The target is transcription elongation factor GreA from Myxococcia.

Its sequence is: MSEKFPMTPSGFTAMKAHLKRLKDVDRPANSRAIEIARGHGDLSENADYSAAKEEQGLIEAKIRELEAKSLMAEVIDPTKLSGTRVKFGATVTIEDTDGGDSLTYVIVGEHEADIKKGRISIGAPVARALIGKEVGETVTLPGVKGKREVEVTKVEWLDVPALDQAETTS

We start from this 67-residue minibinder: QSEAGLSEEELERRRTKRIFQSLIREYSRLQAAGASQAALRAVEEKIWKQMFDEGGASIFKEAYAEQ

Predicted structure:
Amino acid sequence: MSEKFPMTPSGFTAMKAHLKRLKDVDRPANSRAIEIARGHGDLSENADYSAAKEEQGLIEAKIRELEAKSLMAEVIDPTKLSGTRVKFGATVTIEDTDGGDSLTYVIVGEHEADIKKGRISIGAPVARALIGKEVGETVTLPGVKGKREVEVTKVEWLDVPALDQAETTS
Amino acid sequence: QSEAGLSEEELERRRTKRIFQSLIREYSRLQAAGASQAALRAVEEKIWKQMFDEGGASIFKEAYAEQ
């Protein structure tokens, strides 16, 4: 399927940086680990070799995945968008219609999503329920104890920084 | 410390917090393992459903801050 994947500029940059690290750092390090494991004694060599070969498979699969995603990415800059309707890249604030809790999340591409950091994937059911809604509209979302109604109270168009900035500098 | 002196509301709040902490750890583990997007989304959906339960958003923020 030749489906395009929406992605923020910083998400795309981070994905390309991750791909580069896999190719320039992880793959060569793994190749060295395989070679070292082949030079060890019987029991140690067998376990180390098996682990290194398993890691090799994971690295190569991730490289293939990211290369494919990079080719199909459609980069959409949230700071170039406007309006009060929820769409890709929007920073959306929702509030429980009964008052109380307020949630703010940015809708991003699947590869840059991280619910821990306030980023939801465009493909997630919650994001799909919000897409197309205007500020002031009520949205029904599932909760553990039943459906909850929330109101879209704010739509903002903010820069979305790279998720892995701290990881790339460690 | 025992939970014996806590209200039912405080006990439920602590239980919900432990649920969030478990889900956040699982999400992070799957990310590090390079799991499929479907696996990540399944955990994410559990977090969202729990978060939309009454009071869940504030408990989630606390659970995340303690990670």
């Amino acid at each position: 399927m030749s489906e395009k994947f929406p992605m923020t500029p910083s998400g795309f940059t981070a994905m390309k940086a991750h791909l580069k690290r896999l190719k320039d750092v992880d793959r060569p390090a793994n190749s060295r680990a395989i070679e070292i494991a082949r030079g060890h004694g019987d029991l140690s060599e067998n376990a180390d070799y098996s682990a290194a070969k398993e890691e090799q498979g994971l690295i190569e699969a991730k490289i293939r995945e990211l290369e494919a995603k990079s080719l199909m990415a459609e980069v959409i800059d949230p700071t170039k968008l406007s309006g009060t309707r929820v769409k890709f890249g929007a920073t959306v604030t929702i509030e429980d219609t009964d008052g109380g809790d307020s949630l703010t999340y940015v809708i991003v591409g699947e590869h840059e999503a991280d619910i821990k950091k306030g980023r939801i994937s465009i493909g997630a059911p919650v994001a799909r329920a919000l897409i197309g809604k205007e500020v002031g509209e009520t949205v029904t979302l599932p909760g553990v104890k039943g459906k909850r109604e929330v109101e879209v109270t704010k739509v903002e168009w903010l820069d979305v920084p790279a998720l892995d900035q701290a990881e790339t500098t460690s | 410390q025992s939970e014996a002196g806590l209200s039912e509301e405080e006990l439920e709040r602590r239980r919900t917090k432990r649920i969030f902490q478990s889900l956040i750890r699982e999400y992070s583990r799957l990310q590090a393992a390079g799991a499929s997007q479907a696996a990540l989304r399944a955990v994410e959906e559990k977090i969202w459903k729990q978060m939309f339960d009454e009071g869940g958003a504030s408990i989630f923020k606390e659970a995340y801050a303690e990670q």

Every structure here is a computed model of the two proteins together, and every outcome is a prediction rather than a measurement.

Our first trial changes binder Ala57 to Ile, in the third helix, and the mutation is predicted to boost binding. Alanine rests against the target's Asp101 and Leu103, and isoleucine keeps the same partners. The likely difference is that a larger hydrophobic side chain covers this stretch of target strand more fully. We carry Ile57 into the template, meaning the best design so far, on which each new mutation is made and judged.

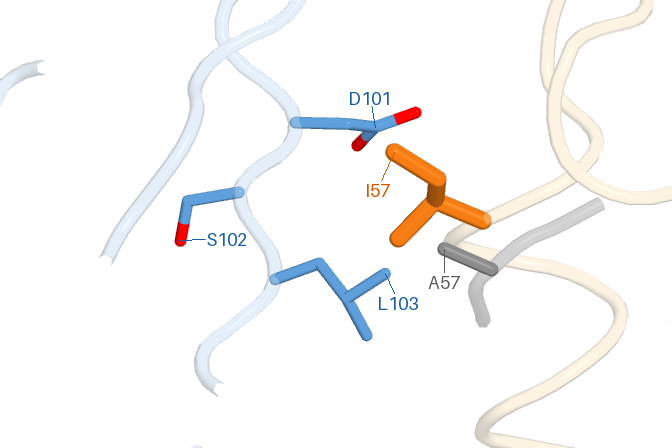
Binder Ala57 to Ile beside target Asp101, Ser102 and Leu103, with the old side chain in gray, the new one in orange and target residues in blue. Each close-up shows one of several predicted models, with close polar atoms joined by dashes; the text goes by what most predictions agree on, which may be fewer bonds.

In the binder's second helix, we take Trp48 to Val, which is predicted to diminish binding. The tryptophan spreads across a hydrophobic patch formed by target Leu103, Tyr105, Ile115, Ile120 and Val126. Valine reaches only Val126. It is nonpolar too, but apparently much too small to cover this surface.

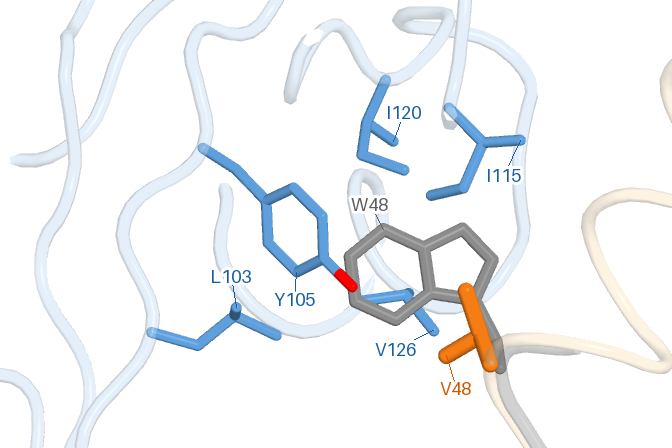
Binder Trp48 to Val, with target Leu103, Tyr105, Ile115, Ile120 and Val126.

Next comes Glu54 to Leu, in the loop after the binder's second helix, and predicted binding stays about the same. Glutamate only grazes target Arg148, while leucine brushes both that residue and target Asp98. With so little contact, the charge here seems to count for little. The template keeps its glutamate.

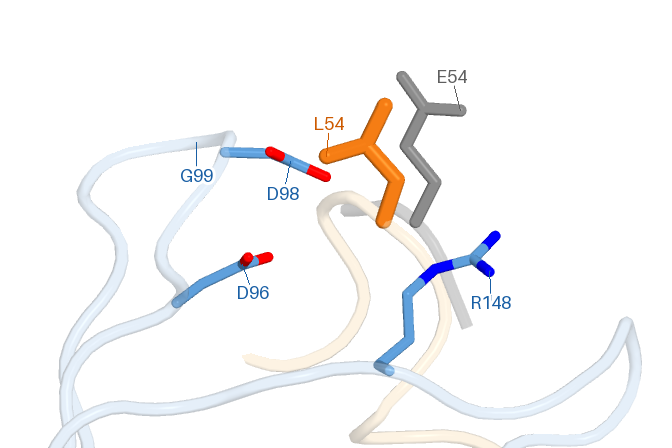
Binder Glu54 to Leu, near target Asp96, Asp98 and Arg148.

Next door in the binder, Asp53 to Asn also leaves predicted binding essentially unchanged. Both residues lie against target Val144 and Lys145 and hydrogen bond to their backbone. Asparagine has nearly the shape of aspartate without the charge, which suggests that shape and hydrogen bonding are what this target loop needs. We stay with Asp53.

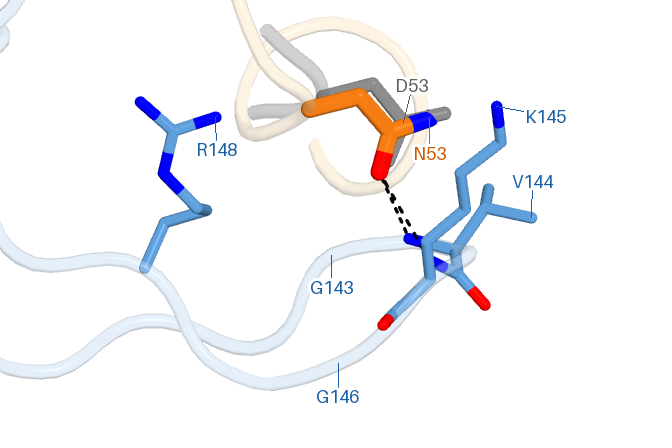
Binder Asp53 to Asn, alongside target Gly143, Val144 and Lys145.

Back in the second helix, changing binder Lys49 to Asp is predicted to diminish binding. The hydrogen bond with target Val144 survives, as we might expect for a bond between backbones. What disappears is the contact with target Gly143. Lysine's long chain can lie along that loop, and aspartate is probably too short, though the reversed charge may also contribute.

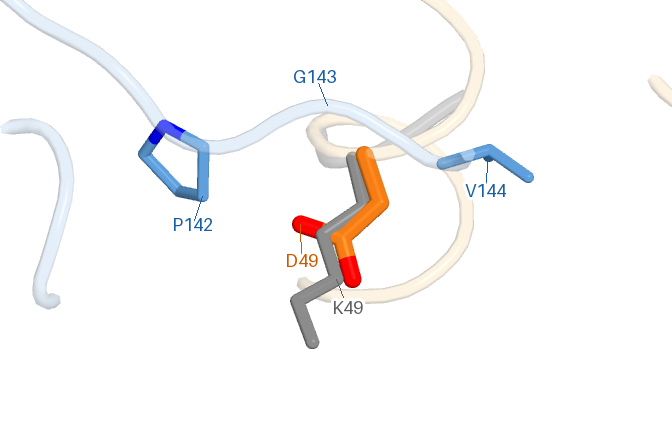
Binder Lys49 to Asp, with target Pro142, Gly143 and Val144.

What about Met51 to Glu, in the same binder helix? This is predicted to diminish binding severely. Methionine nestles against target Leu103 and Ile115, both hydrophobic. The variant cannot be placed reliably on the target, so we have no new contacts to inspect. A reasonable inference is that a carboxylate pays heavily for giving up water in such nonpolar surroundings.

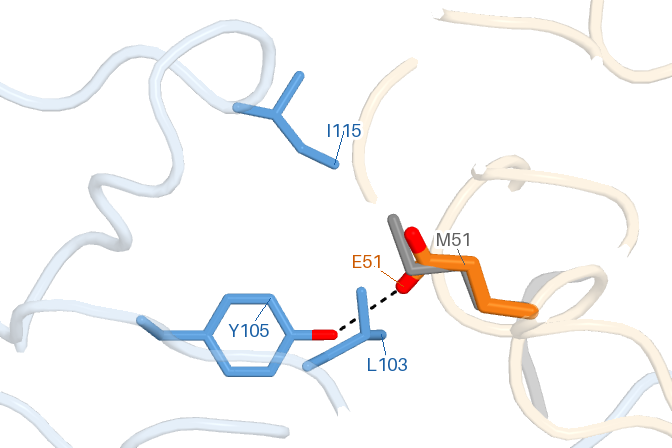
Binder Met51 to Glu, with target Leu103, Tyr105 and Ile115.

Now we change binder Glu44 to Gln, also in the second helix, and the prediction is diminished binding. Either side chain sits against target Ile115, while nearby, binder Arg41 loses its hydrogen bond to the backbone of target Gly123. Perhaps the negative charge helps position that arginine, one helical turn away, but the direct contact at position 44 does not explain the result.

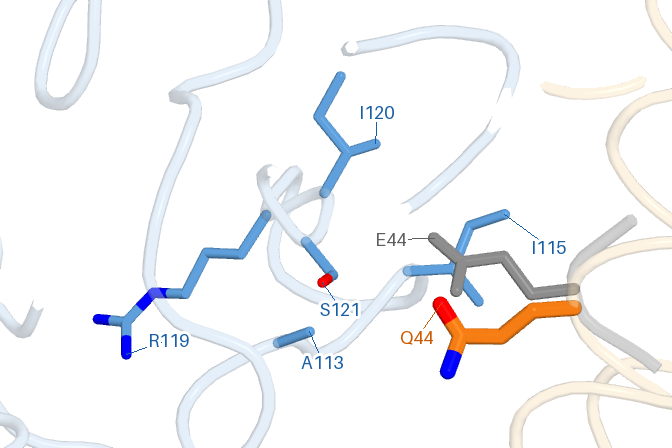
Binder Glu44 to Gln, near target Ile115, Arg119, Ile120 and Ser121.

Further along that helix, binder Gln50 to Asn makes no appreciable difference to predicted binding. Glutamine leans on target Val144, and asparagine, shorter by one carbon, hardly reaches it. Since the contact can fade without a clear cost, it is probably peripheral. The template stays as it is.

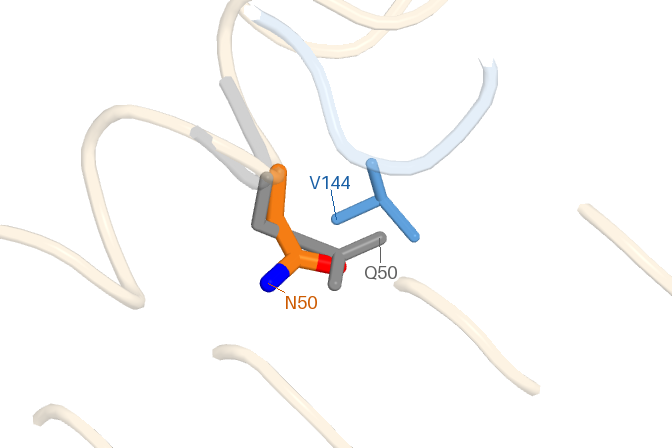
Binder Gln50 to Asn, beside target Val144.

We return to the binder's third helix with Ile57 to Ser, a mutation predicted to diminish binding. Serine still meets target Asp101 and Leu103, and even adds a hydrogen bond to Asp101. Other contacts shift, including the loss of a salt bridge between binder Glu12 and target Lys145. Isoleucine has now outperformed both alanine and serine, so nonpolar bulk appears to be worth more here than an extra hydrogen bond.

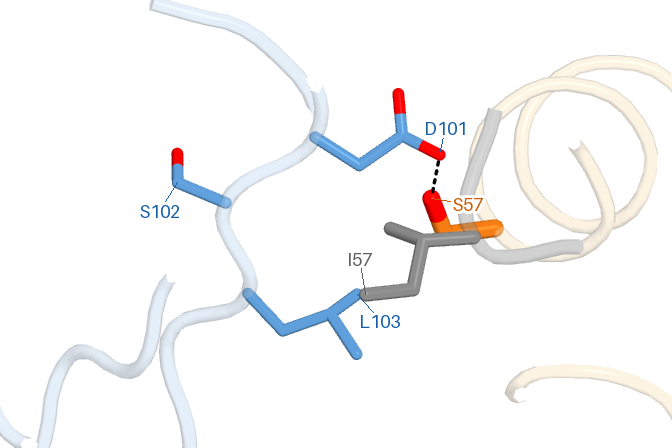
Binder Ile57 to Ser, with target Asp101, Ser102 and Leu103.

The next trial takes binder Trp48 to Met, and it is predicted to diminish binding. Methionine reaches further than valine, retaining target Tyr105, Ile115, Ile120 and Val126, but it misses Leu103. Touching most of the same residues need not mean filling the same space. Both replacements suggest that this patch prefers the broad, rigid ring system of tryptophan.

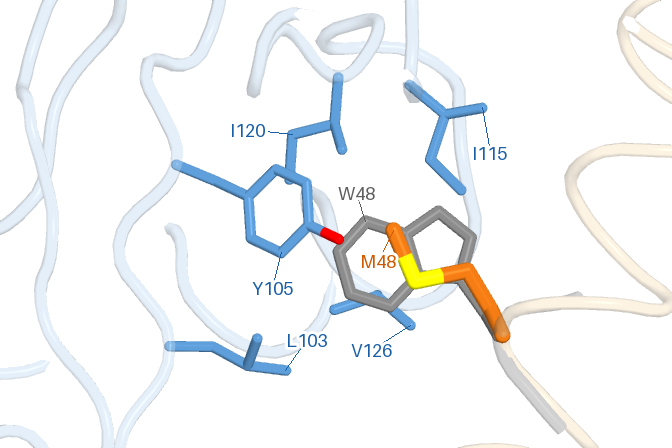
Binder Trp48 to Met, among target Leu103, Tyr105, Ile115, Ile120 and Val126.

Over in the binder's first helix, Ile24 to Leu is predicted to boost binding. Isoleucine only skims target Lys116, whereas leucine settles against it. The two are the same size, so moving the branch further from the backbone may improve the fit against the lysine's hydrocarbon stem. Leucine also tends to suit helices better. Notice that the hydrogen bond from binder Arg41 to target Gly123 is lost here too, so its loss alone does not decide an outcome. Leu24 joins Ile57 in the template.

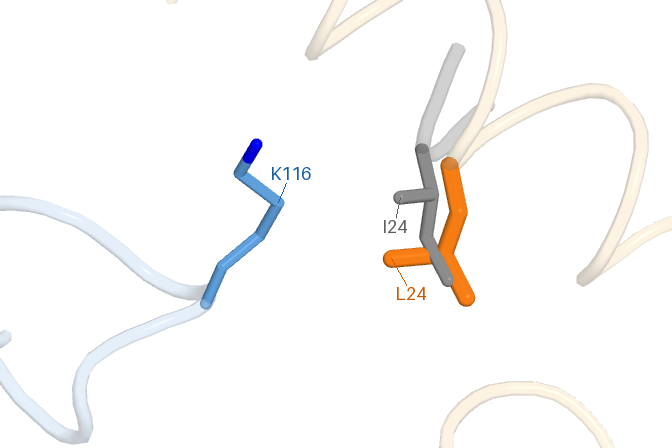
Binder Ile24 to Leu, beside target Lys116.

On this template we change Lys61 to Val, in the binder's third helix, and predicted binding is diminished. Lysine reaches across to hydrogen bond with the backbone of target Ser102. A valine side chain cannot make that bond, and has only glancing contact with target Ser102 and Leu103. This part of the strand seems to favor a long hydrogen bond donor.

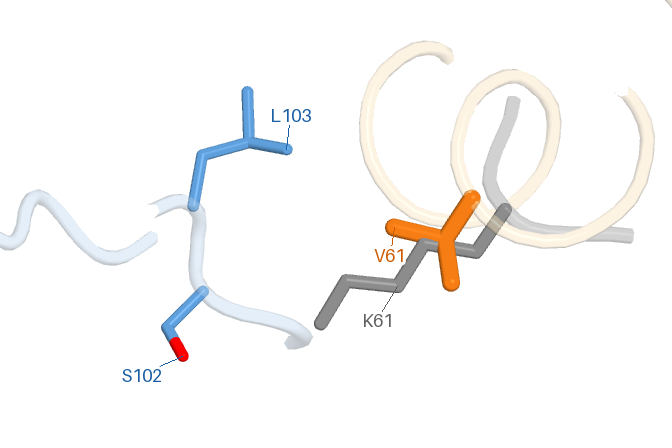
Binder Lys61 to Val, with target Ser102 and Leu103.

Then we have binder Arg41 to Phe, in the second helix, which is predicted to diminish binding. Arginine forms a salt bridge with target Glu110 and rests on Ala124. Phenylalanine lies against target Ser121 and Gly123 instead. Those small residues offer a ring little hydrophobic surface, presumably too little to repay the lost charge pair.

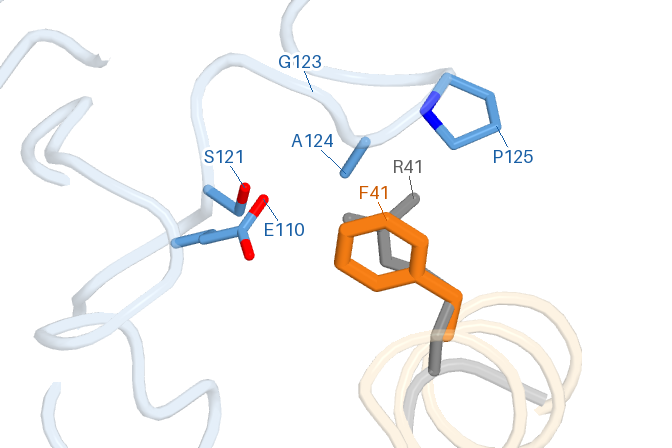
Binder Arg41 to Phe, near target Glu110, Ser121, Gly123 and Ala124.

In the third helix, changing binder Tyr64 to Val is predicted to boost binding greatly. Tyrosine presses against target Lys116 and hydrogen bonds to its backbone, while valine scarcely reaches it, so the local contacts do not explain the gain. Elsewhere, binder Met51 picks up contact with target Ile115, and binder Arg41 recovers its bond to the backbone of target Gly123. One possibility is that removing the bulky ring lets the rest of the binder seat better. Val64 goes into the template.

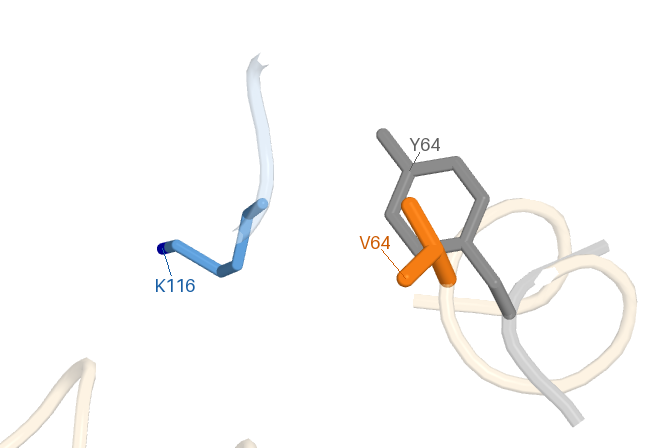
Binder Tyr64 to Val, beside target Lys116.

One turn back along that helix, binder Phe60 to Ser is predicted to diminish binding sharply. Phenylalanine makes only light contact with target Tyr105 and Ile115, yet with serine the modelling finds no trustworthy arrangement of the complex. Such faint contacts hardly account for so large an effect. The ring may instead support the binder's own core, holding its helices in position.

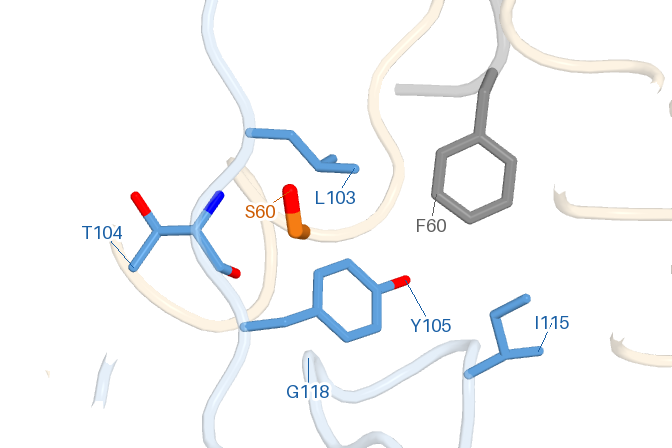
Binder Phe60 to Ser, with the variant laid onto the template's pose near target Leu103, Tyr105 and Ile115.

Early in the second helix, we try binder Gln37 to His, and predicted binding holds roughly level. Histidine keeps glutamine's contact with target Glu110, adds one with His111 and hydrogen bonds to target Lys69. Meanwhile, binder Tyr27 loses contact with target Asp114. The gains and the loss may offset each other, and the template retains Gln37.

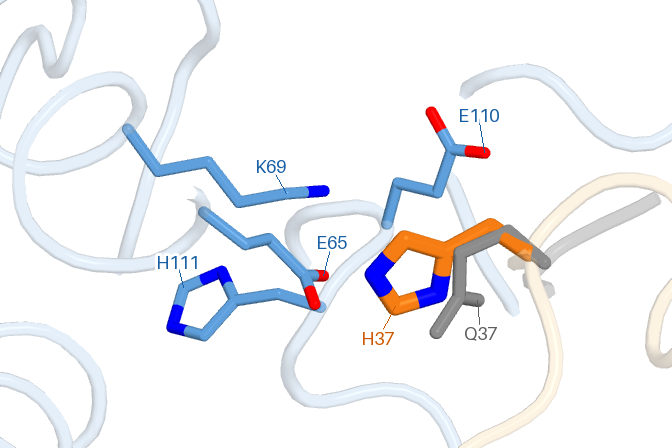
Binder Gln37 to His, with target Lys69, Glu110 and His111.

We revisit the middle of that helix with binder Glu44 to Trp, which is predicted to diminish binding drastically. Where glutamate meets target Ile115, tryptophan also reaches Tyr105 and Ile120. But binder Trp48 already occupies that patch, and it now loses its own contact with target Ile115, as contacts around target Lys145 also rearrange. The two rings may be competing for space. Since glutamine also fares worse than glutamate here, losing the charge could be part of the cost.

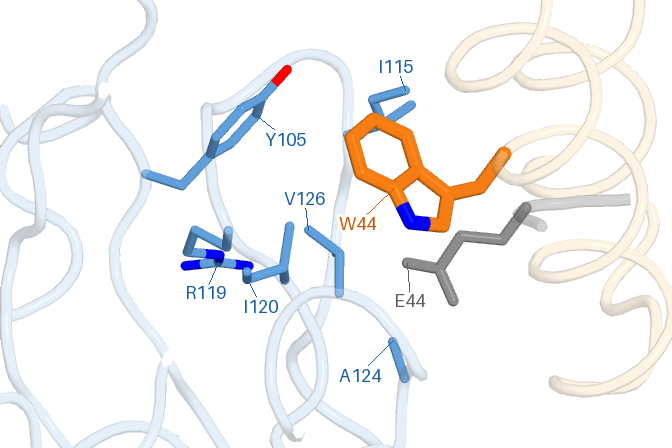
Binder Glu44 to Trp, among target Tyr105, Ile115, Arg119 and Ile120.

The best design overall therefore combines Ile24 to Leu, Ala57 to Ile and Tyr64 to Val, which together are predicted to boost binding greatly over the starting binder.

Its sequence is: QSEAGLSEEELERRRTKRIFQSLLREYSRLQAAGASQAALRAVEEKIWKQMFDEGGISIFKEAVAEQ

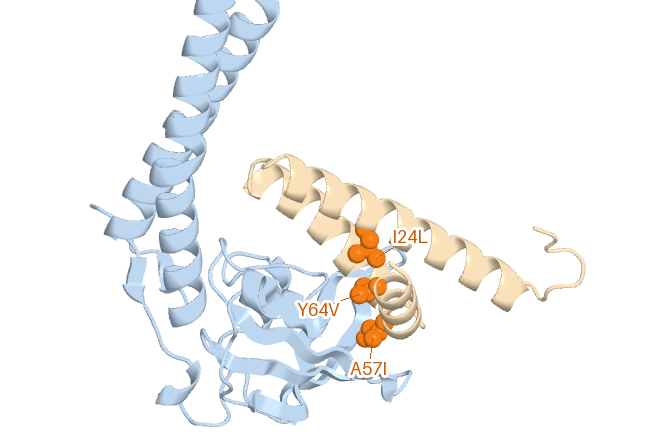
The whole final complex, with the target in pale blue, the binder in pale orange, and binder Leu24, Ile57 and Val64 as orange spheres.

So what does this target want from a binder? The predictions favor a hydrophobic center, with binder Trp48 spanning the patch around target Tyr105 and Ile120, Met51 against target Leu103 and Ile115, and Ile57 also covering Leu103. Binder Phe52, never varied, extends that surface toward target Ile94, Leu141 and Val150. Binder Phe60 appears important despite its light contact. Near target Lys116, the models prefer leucine at binder position 24 and the compact valine at 64, while binder Tyr27, Ser28 and Gln31 hydrogen bond to the same loop.

Around that center, the predictions favor polar residues with the reach to meet specific partners: binder Arg41 for target Glu110, Lys61 for the backbone of target Ser102, Lys49 along target Gly143, and aspartate or asparagine at 53 for the backbone of target Val144 and Lys145. Glutamate is preferred at binder position 44, while 37, 50 and 54 tolerate the mutations tried. What the predictions advise against is shrinking binder Trp48 or Phe60, putting an acidic group in place of Met51, trading the long basic side chains at 41 and 61 for nonpolar ones, or crowding Trp48 with another large ring.